# A minibinder against a DUF536 protein, one step at a time

Picture a long stretch of helix with leucines and isoleucines spaced along one face, and glutamines and asparagines set between them. This is the surface our binder covers, and it belongs to a DUF536 domain-containing protein from Fructobacillus tropaeoli. The binder has 87 residues and lays its second and third helices against that face.

Here is the target: MLCYIDVMDNKKINNDIKFKNLTELGLYIGISRQTASNRLKIRGWKGRLSFTSDELELLKGNTKQNVNVNDRQLLIALNKQIEAQNETIKSLNEQLINSQKLQLMSQQHAEQLTNELHDLKKIEAPKQGFWARMFGKQK

And here is our starting design: PSVEEMERELIRLYREAARLLAARASHPAILRVLIRIAELELKLLHRYVERGDDGKAKIMMRIMKAFNKAAKRVIERFQREDREALQ

Computed backbone of the complex, before any changes:
């Protein structure tokens, strides 16, 4: 269980933050240029590009918008775990194939030995009948 | 199958894997069960995401991490044992 990273953007902003354009403002607070434009218009801040951290929070919307960051982190973790699971499945299948090949090789060796013993018994069986007839004075 | 049926099957497979390991079953028999576990865990994870059940998705990811670590150890052990059997 890994610790949550405390390097999330924790800059203490006590001064106004100035942006070159709406696109830069939108990128900074995580909204589209169009959404940023609409929110500025609603608040009577059209054309303004310098804001306090409190004003930027208002443009972000509700404080529940931190959920968007958590959702992205969850998606990243999900993708990593899915990839790891697929690698594990691949490794298990590779080991299964290798273990199955070993099992087959051992079975083939056992079958060859059984066939060799069977051939030897055919030779000995005629010999036993033959020898008993040849040496019938032994009872 | 329902999510609940899949959850019960996962528990059954974990018990089966434990039984086979304790009984020293063949490596292929054990590996087949581990593969089924890994595949079912992935299917369950997808189902929890579809439902929006983030809590169970997070729990399943923890289960999958523990499983992957255990599976790696089993693979390494079986590789050694299979290699020794060839000699």
């Amino acid at each position: 269980m890994l610790c949550y990273i405390d390097v999330m953007d924790n800059k203490k902003i006590n001064n106004d933050i100035k942006f070159k354009n709406l696109t830069e403002l939108g990128l900074y607070i995580g909204i589209s240029r169009q959404t940023a434009s609409n929110r500025l218009k609603i608040r009577g801040w059209k054309g303004r590009l310098s804001f306090t951290s409190d004003e930027l929070e208002l443009l972000k919307g509700n404080t529940k918008q931190n959920v968007n960051v958590n959702d992205r982190q969850l998606l990243i973790a999900l993708n990593k775990q899915i990839e790891a699971q697929n690698e594990t499945i691949k490794s298990l299948n590779e080991q299964l194939i290798n273990s199955q090949k070993l099992q087959l090789m051992s079975q083939q060796h056992a079958e060859q030995l059984t066939n060799e013993l069977h051939d030897l018994k055919k030779i000995e069986a005629p010999k036993q009948g033959f020898w008993a007839r040849m040496f019938g004075k032994q009872k | 199958p329902s999510v609940e049926e899949m959850e019960r099957e996962l528990i059954r497979l974990y018990r089966e894997a434990a039984r086979l390991l304790a009984a020293r079953a063949s490596h292929p028999a054990i590996l087949r069960v581990l593969i089924r576990i890994a595949e079912l865990e992935l299917k369950l994870l997808h189902r929890y995401v579809e439902r929006g059940d983030d809590g169970k998705a997070k729990i399943m990811m923890r289960i999958m991490k523990a499983f992957n670590k255990a599976a790696k150890r089993v693979i390494e052990r079986f590789q050694r044992e299979d290699r020794e059997a060839l000699q």

Every structure and every change in binding we discuss comes from computation, and none has been measured. At each step, a script mutates the best binder so far, which we call the current lead, and we compare the two.

## 1. R32Q and Q79M

Think of R32Q with Q79M as a neutral change for predicted binding. On helix 2, glutamine rests against the target's Leu96 just as arginine does, so that contact seems to need no positive charge. On helix 3, position 79 only grazes the target's Gln95 with either side chain. We keep the starting design.

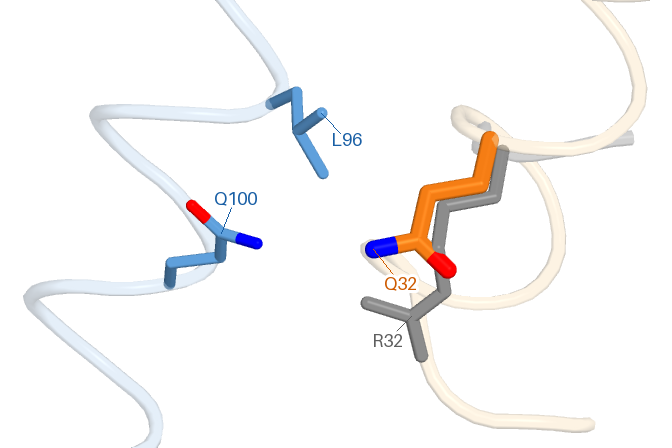
R32Q near the target's Leu96 and Gln100, with the old side chain in gray, the new one in orange and target residues in blue. In every panel, a dashed line is a polar contact in that particular model; the text counts only contacts that most of the models share.

## 2. H46F

The H46F variant is compared with the current lead, and its predicted binding is better. His46, on helix 2, hardly reaches the target's Ile82, whereas phenylalanine packs against both Ile82 and Met1. A larger, nonpolar ring probably suits these greasy neighbors better than polar histidine does. This becomes the current lead.

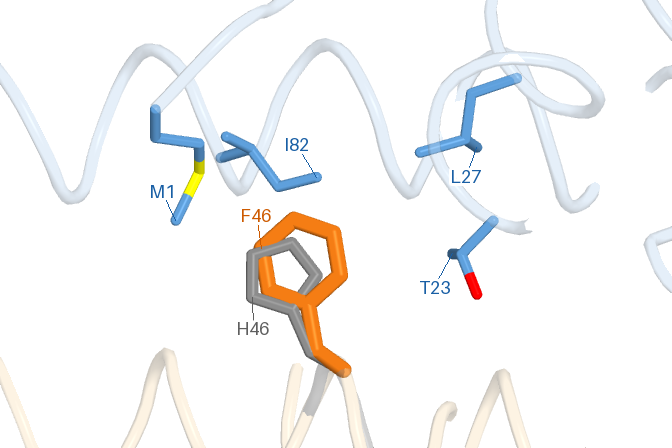
H46F with the target's Met1, Thr23, Leu27 and Ile82.

## 3. L45K, D54M and F67Y

Following L45K, D54M and F67Y, the complex is predicted to be far less stable. No reliable pose emerges, so we can only reason from the current lead, where these positions meet the target's Leu78, Leu74 and Leu92, respectively. Putting a charge or a hydroxyl against leucine could be costly, but we cannot separate the mutations. We keep none of them.

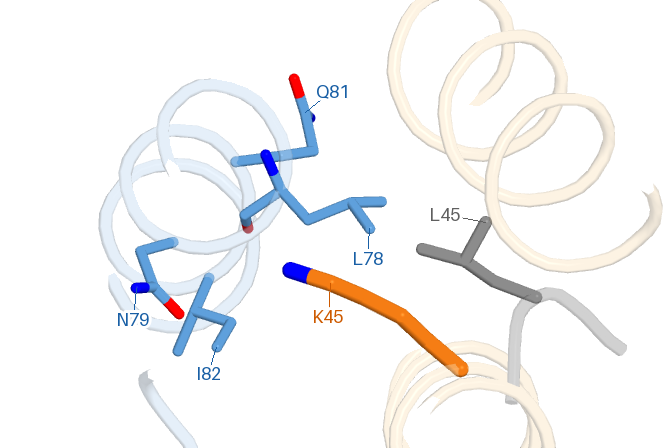
L45K with the target's Leu78, Asn79, Gln81 and Ile82.

## 4. I35E and K65R

Think of I35E with K65R as a major downgrade to predicted binding. The variant has no dependable placement on the target. In the current lead, Ile35 nestles among the target's Leu92, Asn93 and Leu96, while Lys65 just brushes its Gln81. Burying a carboxylate between two leucines looks the likelier problem. The current lead stands.

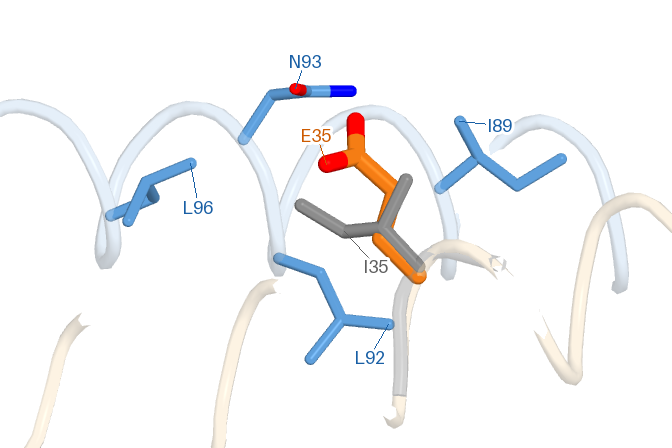
I35E, overlaid on the earlier pose, with the target's Ile89, Leu92, Asn93 and Leu96.

## 5. L34R, R51A and F78Q

Set against the current lead, the variant with L34R, R51A and F78Q is predicted to bind far worse. Its position on the target is uncertain. Arg51 has no lasting contact to lose, but Leu34 normally covers the target's Leu92, and Phe78 lies against its Gln95. Making both of those hydrophobic side chains polar plausibly undermines the packing. We discard the variant.

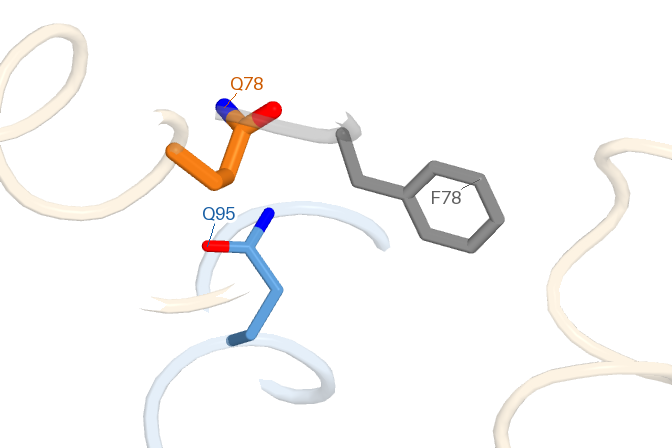
F78Q, overlaid on the earlier pose, beside the target's Gln95.

## 6. R32S, A38R and N68Q

After R32S, A38R and N68Q, the modelled complex is much less stable, with no trustworthy pose. In the current lead, Arg32 touches the target's Leu96. Little Ala38 sits against its Ile89, with a backbone hydrogen bond to Gln85, and Asn68 bonds to its Gln85 and Thr88. Arginine may not fit in alanine's space, and glutamine may overshoot asparagine's partners. All three are dropped.

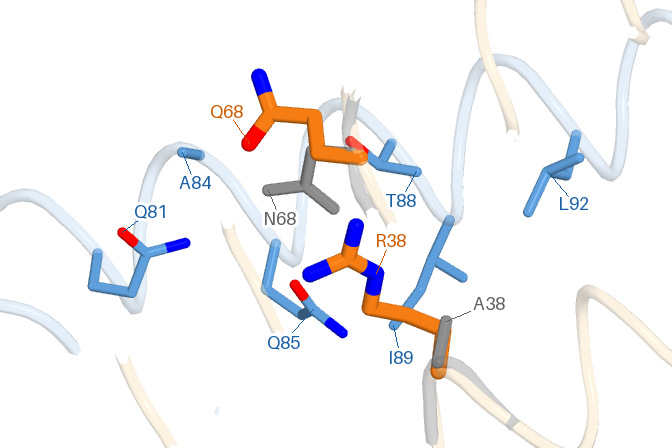
N68Q and A38R, overlaid on the earlier pose, with the target's Gln81, Ala84, Gln85, Thr88, Ile89 and Leu92.

## 7. E41D, F46W and E50F

Think of E41D, F46W and E50F as a downgrade to predicted binding. All three lie on helix 2, and the pose moves. Aspartate, one carbon shorter than Glu41, loses the hydrogen bond to the target's Gln85. Trp46 keeps the target's Ile82 but loses Met1. Position 50 trades a backbone hydrogen bond with the target's Arg33 for packing on its Arg43. The losses apparently outweigh that gain, and the current lead stays.

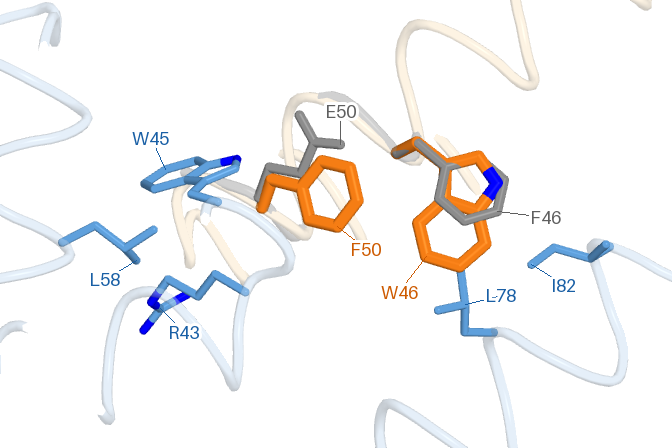
E50F and F46W with the target's Arg43, Trp45, Leu58, Leu78 and Ile82.

## 8. I35S and E50D

The variant with I35S and E50D is judged far worse in predicted binding. It finds no convincing pose. Serine is probably too small and polar to replace Ile35 between the target's Leu92 and Leu96. Shortening Glu50, whose backbone bond goes to the target's Arg33, could contribute too. We carry neither forward.

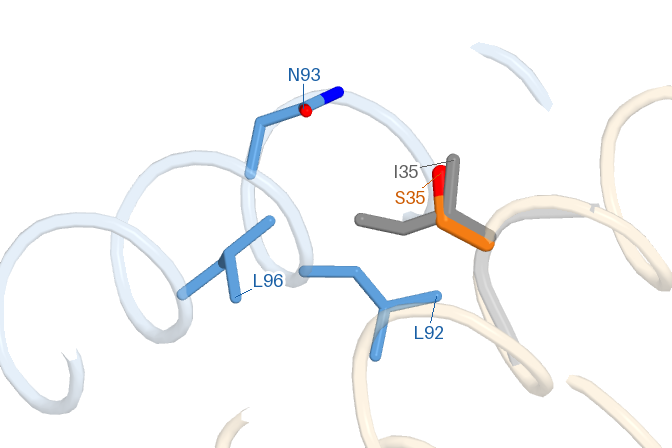
I35S, overlaid on the earlier pose, with the target's Leu92, Asn93 and Leu96.

## 9. P28Y and Q79G

Following P28Y and Q79G, computed stability of the complex falls sharply. Pro28, early in helix 2, packs on the target's Ser99 and Gln100, whereas tyrosine meets Leu96 and Gln100. Position 79 still only skims the target's Gln95, and the binder's Ala71 picks up its Leu92. These contacts hardly explain the drop, though glycine could weaken helix 3 and tyrosine could crowd proline's site. The current lead is unchanged.

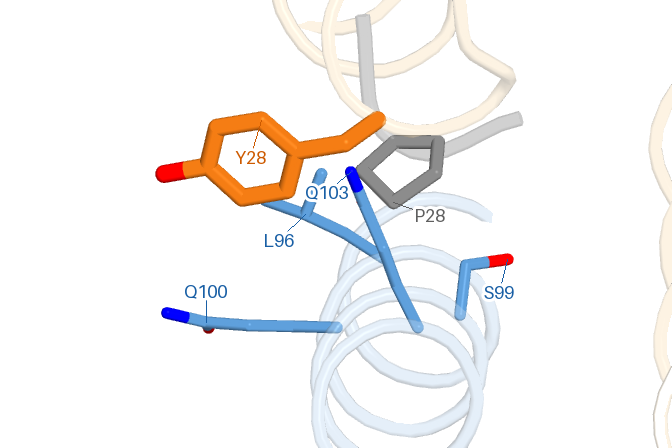
P28Y with the target's Leu96, Ser99, Gln100 and Gln103.

## 10. L45V, F46D and K65L

Count L45V, F46D and K65L as a downgrade to modelled binding. Val45 touches the target's Ile82 in place of Leu78, and the binder's Val49 loses Leu78 as well. Asp46 gives up the ring's contacts with the target's Met1 and Ile82. Position 65 remains marginal. Thinner hydrophobic cover is the likely cost, so we pass on these.

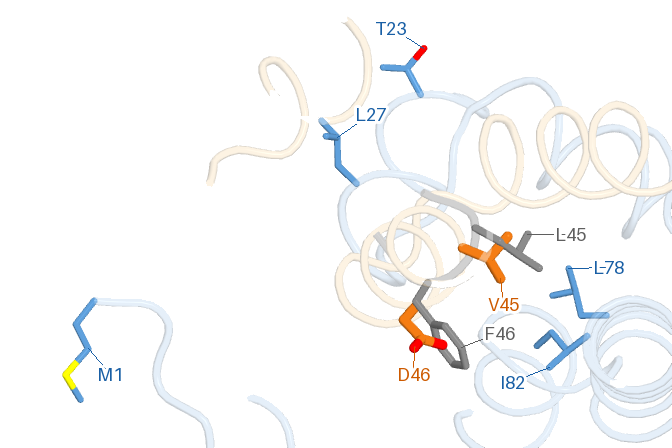
L45V and F46D with the target's Met1, Thr23, Leu27, Leu78 and Ile82.

## 11. L42F, M61I and N68A

The variant with L42F, M61I and N68A is predicted to bind far worse than the current lead. As the pose shifts, Phe42 keeps the target's Ile82 and Gln85 but swaps Met1 for Asn86. Ile61 retains methionine's partners, the target's Ala77, Leu78 and Gln81. Ala68 cannot make asparagine's hydrogen bonds to the target's Gln85 and Thr88. That loss may matter most, despite new packing by the binder's Phe67 and Ala71. We set the variant aside.

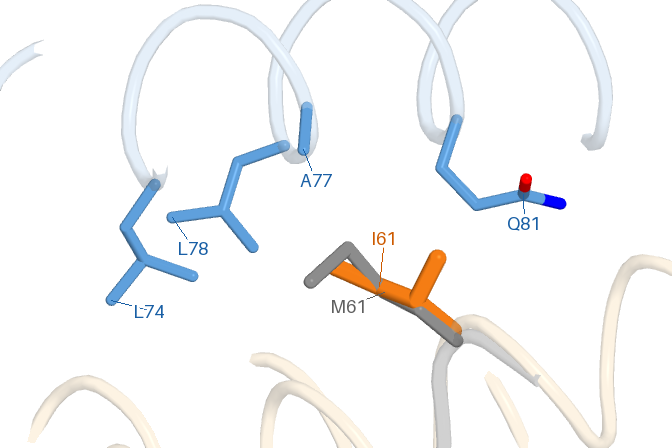
M61I with the target's Leu74, Ala77, Leu78 and Gln81.

## 12. D54N, K58R and M61I

With D54N, K58R and M61I, all on helix 3, the complex is predicted to be more stable. The pose adjusts, with positions 54 and 58 still on the target's Leu74, and Arg58 adds a hydrogen bond to the backbone of its Asn70. Asn54 removes a negative charge that, in the starting design, lies near the target's Asp71. Either change could help. Ile61 keeps the same partners, which suggests it was not the main trouble in step 11. All three enter the current lead.

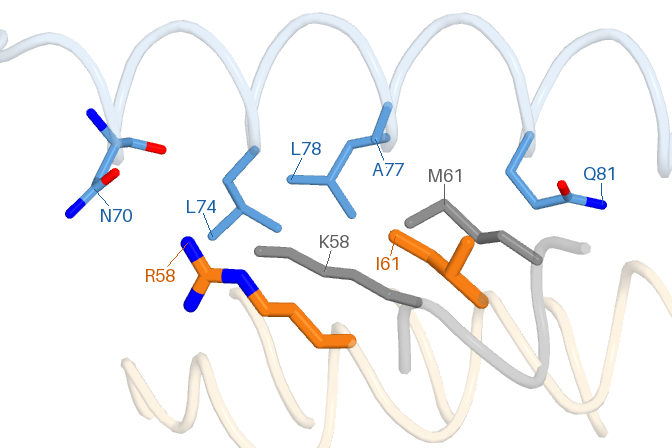
M61I and K58R with the target's Asn70, Leu74, Ala77, Leu78 and Gln81.

## 13. P28Y, I35Y and I75H

Think of P28Y, I35Y and I75H as a steep downgrade to predicted binding. Tyr28 gains the target's Leu96 and a backbone hydrogen bond to Ser99, while Tyr35 exchanges Asn93 for Ile89. But His75 loses isoleucine's hold on the target's Ser91 and Leu92. In the shifted pose, the binder's Phe78 leaves the target's Gln95, and its Asp82 loses hydrogen bonds to Gln95 and Ser99. The new rings may be prying helix 3 away. We keep the current lead.

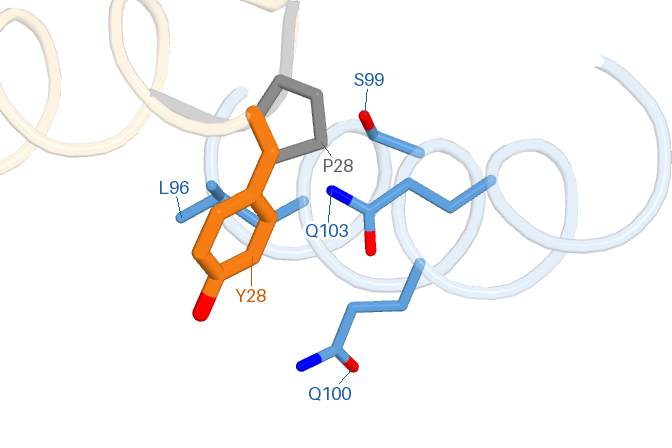
P28Y with the target's Leu96, Ser99, Gln100 and Gln103.

## 14. L42K, E50D and N68Y

When the variant with L42K, E50D and N68Y meets the same comparison, its predicted binding is far worse. We get no credible pose. Lysine brings a charge to where Leu42 packs on the target's Ile82 and Gln85, and tyrosine puts a big ring where Asn68 bonds to its Gln85 and Thr88. Either could disrupt the middle of the interface. Glu50 has no steady contact by now. Nothing is retained.

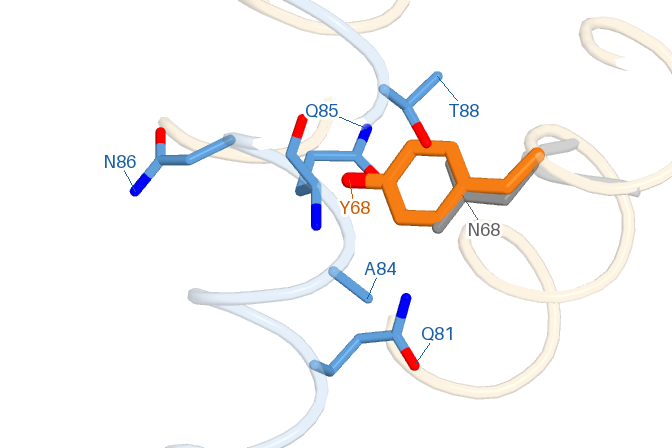
N68Y, overlaid on the earlier pose, with the target's Gln81, Ala84, Gln85, Asn86 and Thr88.

## 15. E39K and E41Q

Following E39K and E41Q, the modelled complex is far less stable. The pose shifts, yet Gln41 preserves the hydrogen bond to the target's Gln85, and Lys39 packs on its Ile89, which glutamate only grazes. So the contacts don't explain this one. Making helix 2 markedly more positive might be responsible. We stay with the current lead.

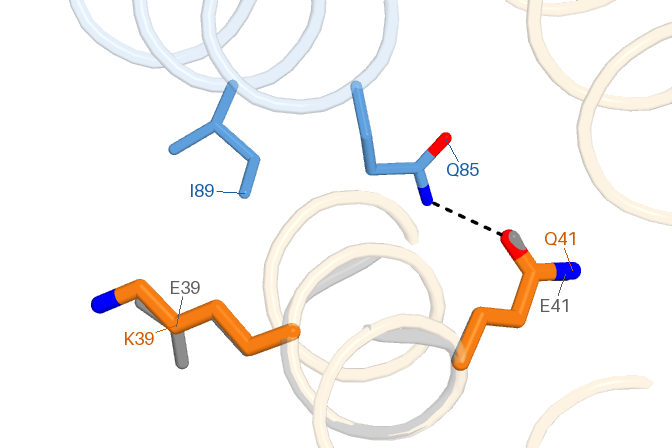
E41Q and E39K with the target's Gln85 and Ile89.

## 16. R58K and F78W

Regard R58K with F78W as a downgrade to computed binding. Lysine still touches the target's Leu74 but loses the bond to the backbone of Asn70. Trp78 scarcely meets the target's Gln95, where phenylalanine packs, and the binder's Asp82 loses its bond to the target's Ser99. Helix 3 seems to loosen at both ends, so neither mutation takes sole blame. Both are rejected.

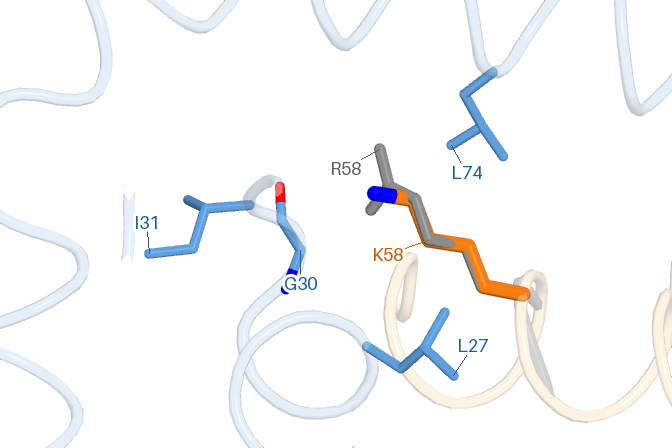
R58K with the target's Leu27, Gly30, Ile31 and Leu74.

## 17. E50R

The E50R variant is weighed against the current lead, and its binding is predicted to be worse. Neither side chain makes a steady target contact, so packing offers no explanation. The charge reversal may act at a distance, or within the binder itself. Glu50 stays.

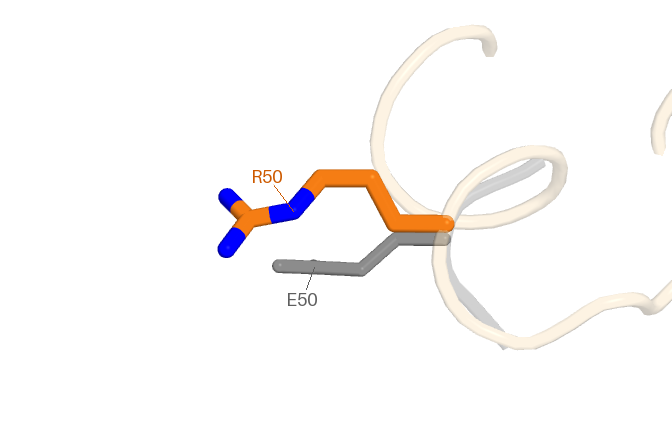
E50R, with no target residue close enough to be drawn.

## 18. Y14N and N54H

After Y14N and N54H, the predicted complex is more stable. Tyr14, on helix 1, has no regular partner, but asparagine packs on the target's Tyr4 and hydrogen-bonds to it. His54 stays on the target's Leu74. As the pose shifts, the binder's Glu41 and Ile63 also engage that Tyr4, and its Lys56 meets the target's Ile13. The smaller residue at 14 may make room for the target's N-terminal helix, though neither mutation is tested alone. We keep both.

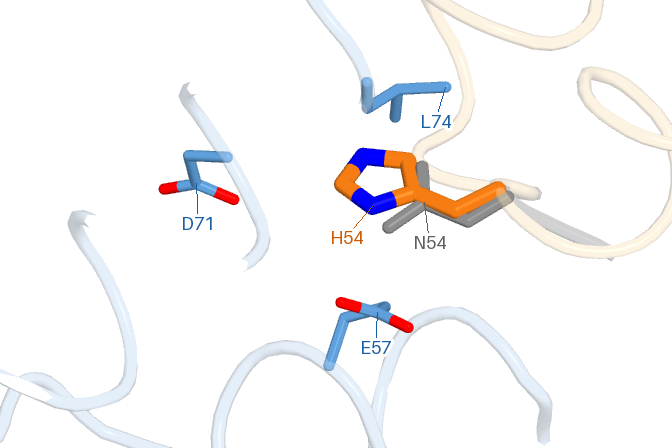
N54H with the target's Glu57, Asp71 and Leu74.

## What this target wants from a binder

The design from step 18 is our best overall. It differs from the start by Y14N, H46F, D54H, K58R and M61I, and it is predicted to bind far better, with a confidently modelled interface.

Here is its sequence: PSVEEMERELIRLNREAARLLAARASHPAILRVLIRIAELELKLLFRYVERGDHGKARIMIRIMKAFNKAAKRVIERFQREDREALQ

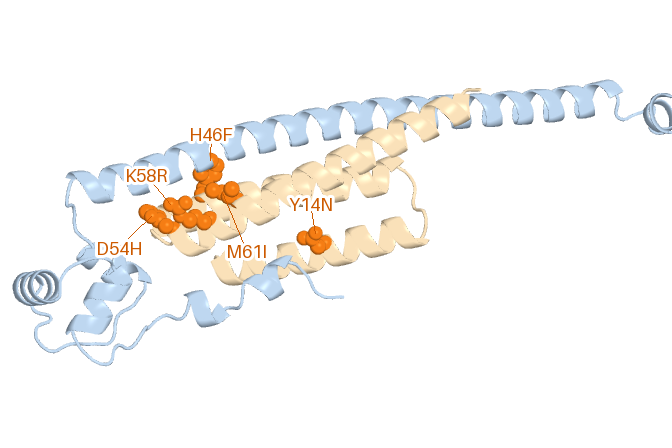
The final complex, with the target in pale blue, the binder in pale orange and side chains that differ from the start as orange spheres.

The predictions favor continuous hydrophobic cover along the target's long helix. The binder's Leu45, Val49 and Ile61 cover the target's Leu78, while Leu42 and Phe46 cover Ile82. Further along, the binder's Leu31, Leu34, Ile35, Phe67 and Ile75 surround the target's Leu92 and Leu96. Compact residues appear to suit binder positions 28 and 38. Of all these choices, only Phe46 is supported by a single-mutation comparison.

Around that core, the predictions favor polar side chains of the right reach: the binder's Glu41 for the target's Gln85, Asn68 for Thr88, and Asp82 for Gln95 and Ser99. Near the target's Leu74, they lean toward a nonacidic residue at binder position 54 and arginine at 58, although that arginine's bond to Asn70 is absent from the final model. Asn14 accompanies an extra patch around the target's Tyr4.

And what should we avoid? The predictions disfavor variants that put charged or small polar residues into the hydrophobic strip, crowd snug sites with bulky ones, or replace Asn68. They also disfavor turning the glutamates of helix 2 neutral or positive, even at position 50, which has no steady contact with the target.